The target is a YwbE family protein, or possibly one domain of it: MSLEARAGTEPKRSGTEAEAIGSRRSMDGKNRKDIKPGMKVEIILKRDQKTGKLTEGVVKEILTNSSFHPHGIKVRLADGQVGRVARIVG

The starting nanobody, numbered sequentially along its chain: QVQLQESGGGLVQAGGSLRLSCAASGRTSYIEYMGWFRQAPGKEREFVAAIGVPDGFPKYVDSVKGRFTISRDNSKNTVYLEMNSLKPEDTAVYYCGAEVELGDGSGEGYDTMYWGQGTQVTVSS

In silico complex, binder last:
């Protein structure tokens, strides 16, 4: 018996599932520690907040000082555009 | 500089309701977000709810969805947290927070947080 296989309620391999859950949290752009210069992200620009339109780019600079933002960490992309991270692509 | 003043806390029985208010004063024109965090004794401060200024979707921690509602009055620089169906687990000091841009108001500068002094919410069983 393995930790991942108990009672049919064990949904996945625990190591793989823990990685997947961690990757989802790190991919939502709300935690400053998960964002580094050079990462590919999708952001919502200020002018796009009503539509939710996503703009893809590479992080140049992190502009949110707090460790967490519920609407996404503010970043500057390499092309100069500024917005809040909605998803970390890679 | 931004100052934040919370009010509306108190003692309430489980299942009850409270409405918190947070008024911002000072250099409020650069506020980008306002919201509520809470801290129970011996615990880390946790996010509860936030809303963008002047427009934005409210966001909530999962444990309060459907029970708490954040709203904002732009003319008064005031946010509210309506708390319904309160549980003993909601007992905490509730802090108002505001995220303020330190740049030229373009929205492209660094952000920093300002905090109120907190208001106690106690939910008895």
């Amino acid at each position: 018996m393995s930790l991942e296989a108990r009672a049919g309620t064990e949904p996945k391999r625990s190591g793989t599932e823990a990685e997947a859950i961690g990757s989802r949290r790190s991919m939502d752009g709300k935690n400053r520690k998960d964002i580094k210069p050079g990462m590919k992200v999708e952001i919502i620009l200020k002018r796009d907040q009503k539509t939710g339109k996503l703009t893809e780019g590479v992080v140049k600079e992190i502009l949110t000082n707090s460790s967490f933002h519920p609407h996404g960490i503010k970043v500057r992309l390499a092309d100069g555009q500024v917005g809040r991270v909605a998803r970390i692509v890679g | 500089q931004v100052q934040l003043q919370e009010s509306g806390g108190g003692l309430v029985q489980a299942g009850g309701s409270l409405r918190l208010s947070c008024a911002a004063s000072g250099r409020t024109s650069y506020i980008e977000y306002m919201g509520w965090f809470r801290q129970a004794p011996g615990k880390e401060r946790e996010f509860v709810a936030a809303i963008g200024v002047p427009d934005g979707f409210p966001k909530y921690v999962d444990s309060v969805k459907g029970r708490f509602t954040i709203s904002r009055d732009n003319s008064k620089n005031t946010v509210y947290l309506e708390m319904n169906s309160l549980k003993p687990e909601d007992t905490a000091v509730y802090y108002c927070g505001a995220e303020v841009e330190l740049g030229d108001g373009s929205g492209e500068g660094y952000d920093t947080m300002y905090w109120g002094q907190g208001t106690q919410v106690t939910v008895s069983s």

All structures and binding changes here are computed by a model, not measured.

What does E to T at position 99 do? This CDR3 glutamate hydrogen-bonds to the target's H69 and forms a salt bridge with R84.

Result: Predicted affinity rises, and T99 enters the working design. Threonine gives up the salt bridge but keeps the hydrogen bond and nestles against H69, which may suit a shorter side chain. The binder also gains hydrogen bonds from Y33 to Q49 and from D111 to T64.

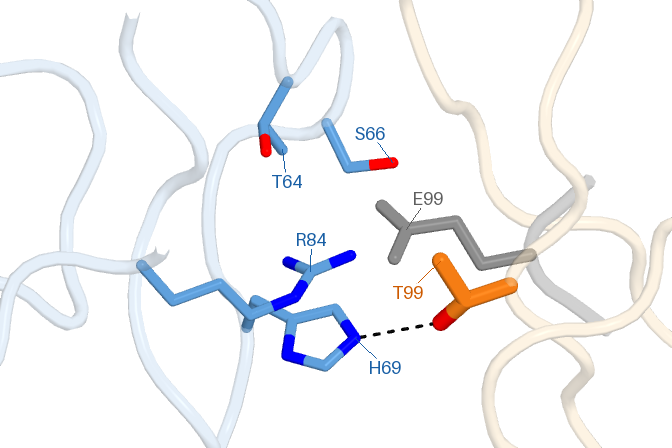
E to T at 99 near target H69 and R84, with the old side chain gray, the new one orange and target residues blue. The close-ups each come from a single predicted structure, whose polar contacts are dashed; the text counts only contacts that most of the models share.

How about E to R at position 108, G to T at 109 and D to Y at 111? In CDR3, the backbones of 108 and 109 bond to target R76 and K74. D111 pairs with R84 and makes backbone bonds with L63 and N65.

Result: The variant ranks far worse, with no reliable docking, and is dropped. Removing two acids beside a basic patch could explain it, as could added bulk.

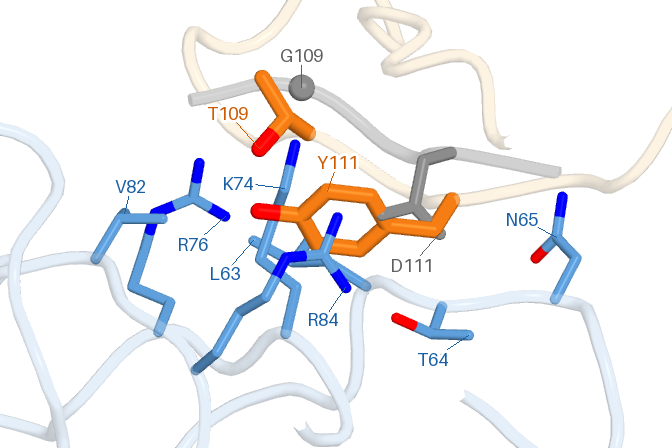
The swaps at 109 and 111, overlaid on the earlier pose near target K74, R76 and R84.

What comes of Y to H at position 33, D to E at 111 and T to D at 112? Y33, in CDR1, bonds to target Q49 and rests on H69, H71 and R84. D111 bridges to R84, while T112 only grazes N65 and S66.

Result: The trio outperforms in silico and joins the working design. H33 keeps the packing without the Q49 bond, E111 reaches both K74 and R84, and D112 hydrogen-bonds to N65. The longer acid plausibly helps, though no swap can claim the credit alone.

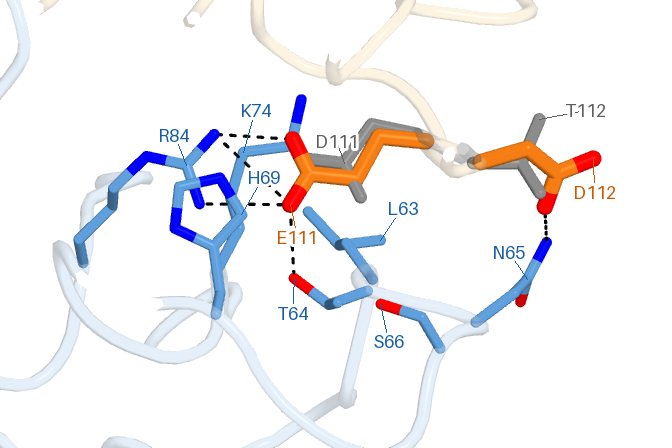
D to E at 111 and T to D at 112, with target N65, K74 and R84.

Does K to R at position 59 matter? This CDR2 lysine leans on target H71, close to the similarly charged K30.

Result: The ranking holds level, so K59 stays. The pose shifts, but arginine has the same neighbours and presumably the same repulsion.

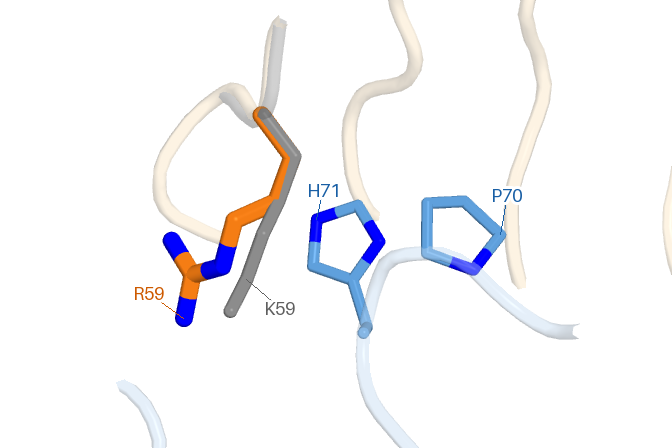
K to R at 59 near target P70 and H71, with the old binder overlaid on the new pose.

What about E to G at position 32 with A to G at 50? E32, in CDR1, forms salt bridges with target K74 and R84, and A50, in CDR2, sits against P70.

Result: Predicted affinity falls sharply, and neither swap is kept. G32 makes no lasting contact, G50 only brushes H71, and in the shifted pose the binder's F57 loses its backbone bond to H71. The missing salt bridges are a likely contributor.

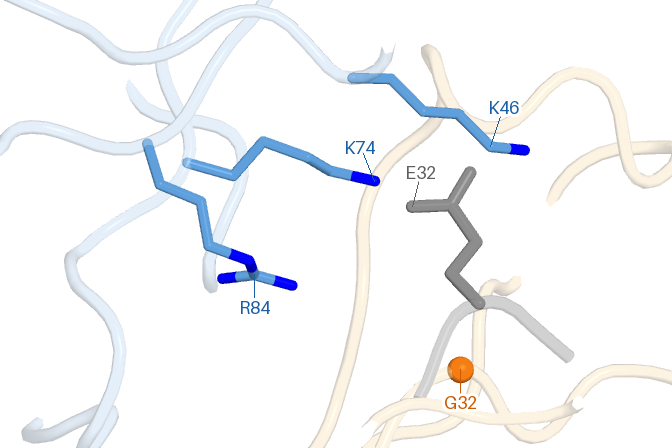
E to G at 32, with target K46, K74 and R84.

And A to P at position 50, G to S at 56 and E to Q at 111? A50 touches target P70, G56 in CDR2 has no regular partner, and E111 bridges K74 and R84.

Result: By the model, this variant is far less likely to bind, and it is set aside without a dependable pose. Glutamine removes the charge at 111, but proline could also distort the strand at 50.

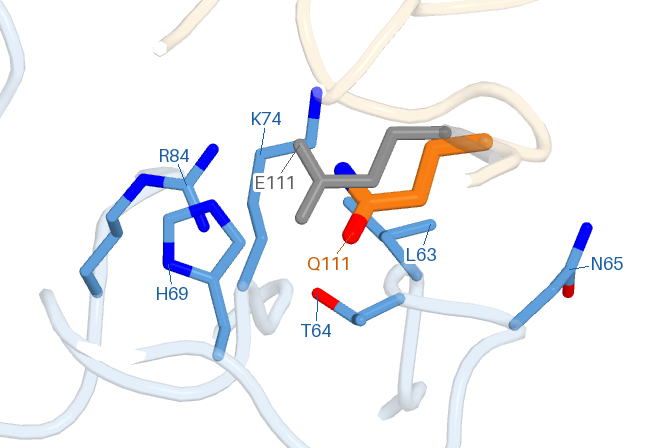
E to Q at 111, placed on the earlier pose near target K74 and R84.

What follows from G to D at position 52, Y to S at 110 and D to N at 112? G52, in CDR2, skims target H71. Y110 bonds to E61 and lies against E61 and L63, and D112 bonds to N65.

Result: The combination ranks worse and is not adopted. D52 only grazes Q49 and H71, S110 loses tyrosine's contacts with E61, and N112 keeps its bond. The cost could lie in lost packing or altered charges.

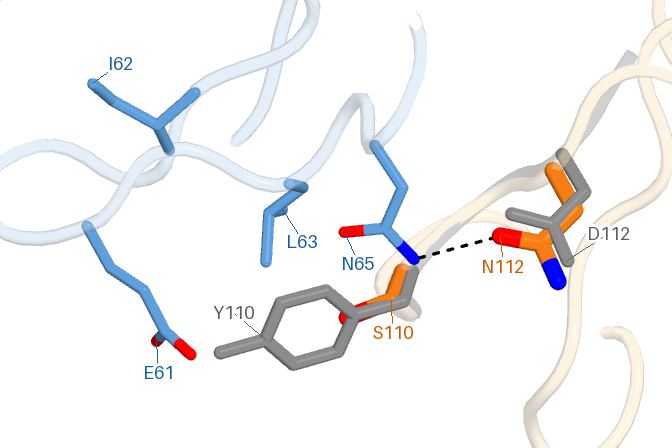
Y to S at 110 and D to N at 112, beside target E61, L63 and N65.

What does L to S at position 102 change? This CDR3 leucine has only a glancing contact with target N65.

Result: The prediction is essentially unchanged, and L102 remains. Serine has no consistent target contact, suggesting that this position contributes little.

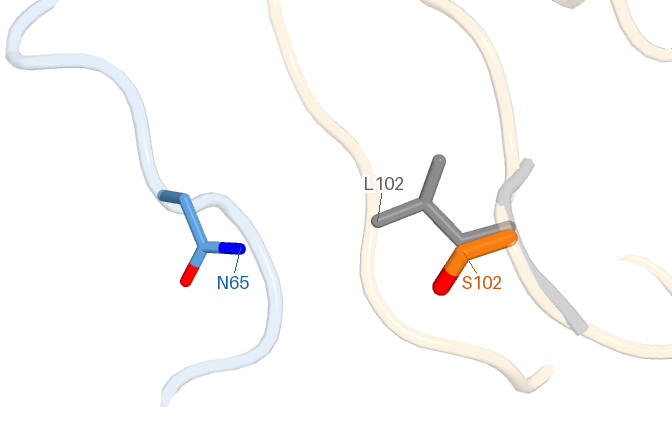
L to S at 102, near target N65.

How does Y to E at position 110 fare? The tyrosine hydrogen-bonds to target E61 and covers L63.

Result: It ranks about the same, and the working design keeps Y110. Glutamate only brushes L63 and N65, so the ring's contacts appear dispensable. That casts doubt on blaming serine alone for the earlier setback.

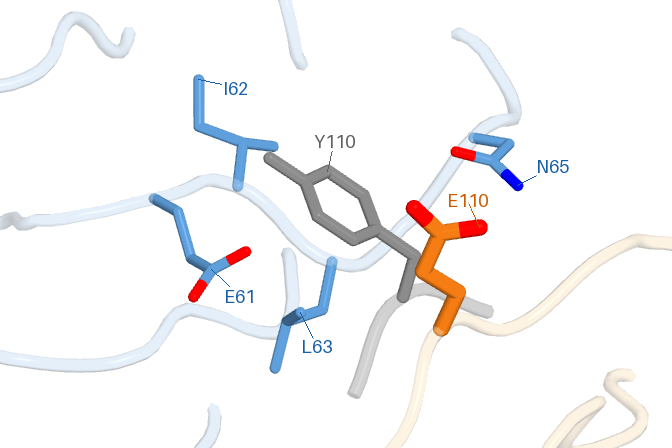
Y to E at 110, with target E61, L63 and N65.

What about G to R at position 109 with D to T at 112? The glycine's backbone bonds to target K74, and the aspartate bonds to N65.

Result: The pair underperforms badly in silico and is discarded. The pose moves and both bonds disappear. Arginine brings bulk and positive charge near K74 and R76, probably a poor match, though T112 may share the blame.

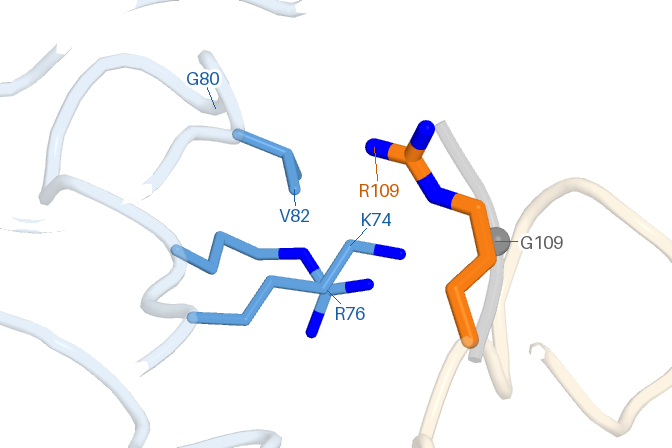
G to R at 109, near target K74, R76 and V82.

What happens with A to L at position 50? Alanine rests against target P70.

Result: Predicted affinity stays about level, so A50 is retained. Leucine reaches H71 too and the binder's H33 gains a bond to H69, but its F37 loses contact with target F68. These changes may cancel out.

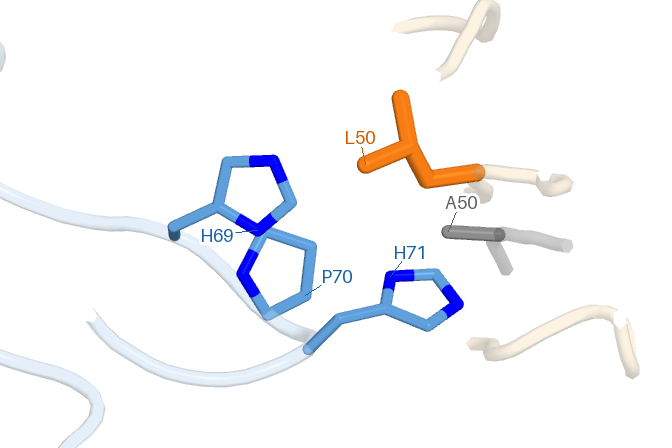
A to L at 50, with target H69, P70 and H71.

What is the effect of E to R at position 32? The glutamate pairs with target K74 and R84.

Result: The variant ranks worse, and E32 stays. Arginine finds no stable partner. This single swap supports the idea that the basic patch favors an acid here.

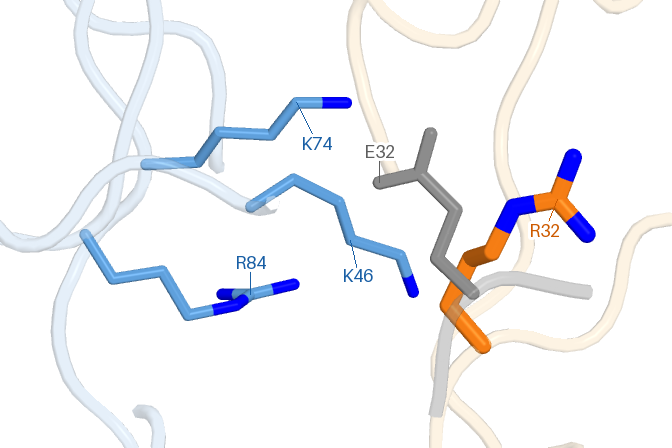
E to R at 32, with target K46, K74 and R84.

How about P to D at position 54 with D to K at 55? In CDR2, P54 has no persistent target contact, while D55 forms a salt bridge with K50 on a target helix.

Result: The model finds this variant more likely to bind, and both swaps enter the working design. K55 trades the salt bridge for a hydrogen bond to the backbone of target K46 and contact with Q49, which the binder's F57 now touches too. Lysine's reach may help, or D54, still without a partner, may act through loop shape.

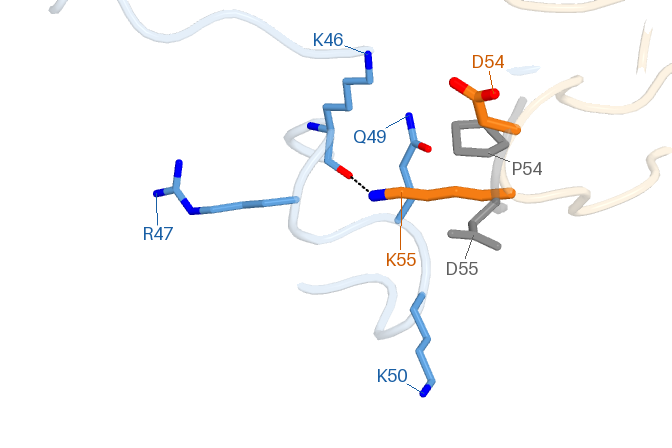
P to D at 54 and D to K at 55, near target K46, Q49 and K50.

What do I to L at position 51 and D to T at 112 do together? I51, in CDR2, lightly touches target H71, and D112 bonds to N65.

Result: Predicted affinity falls, and both are rejected. L51 remains marginal, T112 loses the N65 bond, and the binder's K55 loses its bond to K46. Those missing bonds may account for the decline.

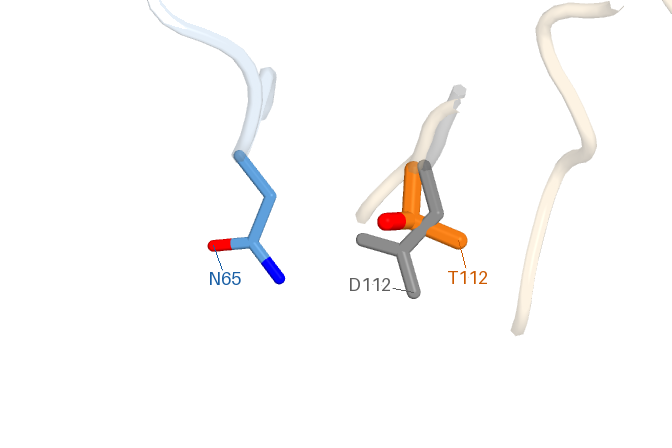
D to T at 112, beside target N65.

What about G to P at position 109 with E to D at 111? G109's backbone bonds to target K74, and E111 spans K74 and R84.

Result: This variant ranks far worse, yields no trustworthy pose and goes no further. Aspartate worked at 111 in earlier designs, so proline's rigid backbone is the stronger suspect.

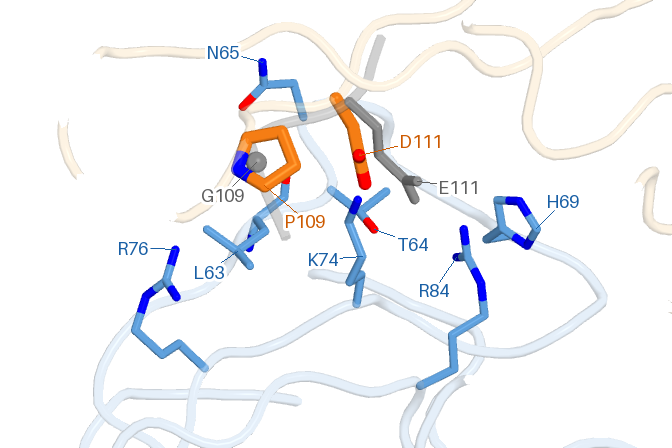
The swaps at 109 and 111, superimposed on the earlier pose near target K74, R76 and R84.

What does G to V at position 109 do alone? Glycine contacts target K74 through its backbone.

Result: It underperforms in silico, and G109 stays. The backbone bonds from both 109 and the binder's G107 to K74 vanish, despite new salt bridges from its E101 to K74 and E108 to R76. The loop probably needs glycine's small size or flexibility to lie close to the target.

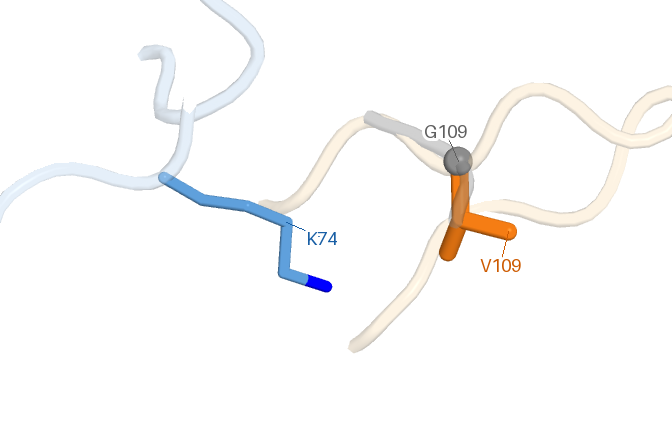
G to V at 109, beside target K74.

The best design overall carries H33, D54, K55, T99, E111 and D112. It ranks far better than the start, with a confidently predicted interface.

Its sequence is: QVQLQESGGGLVQAGGSLRLSCAASGRTSYIEHMGWFRQAPGKEREFVAAIGVDKGFPKYVDSVKGRFTISRDNSKNTVYLEMNSLKPEDTAVYYCGATVELGDGSGEGYEDMYWGQGTQVTVSS

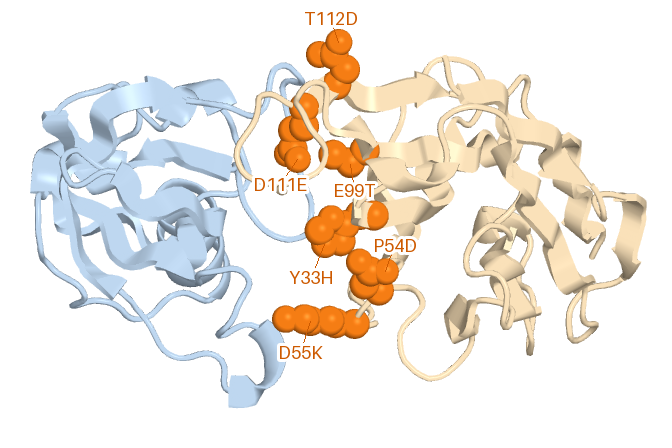
The final complex, with the target pale blue, the binder pale orange and side chains that differ from the start as orange spheres.

The predictions favor acids at binder positions 32 and 111, facing the target's K74 and R84. They also favor a CDR3 backbone that bonds to L63, N65, K74 and R76, with glycine at 109 and a hydrogen-bonding side chain such as aspartate at 112. Around target H69 and H71, threonine at 99 outranks glutamate, and histidine at 33 is compatible. The binder's F37, F47 and A50 cover F68 and P70, although their necessity is not established, and D54 with K55 suits the edge near K46 and Q49.

Positions 50, 59, 102 and 110 each tolerate the single swap tried, without predicted gain. The changes to avoid, by the model, are replacing G109 and removing or reversing the charges at 32 and 111.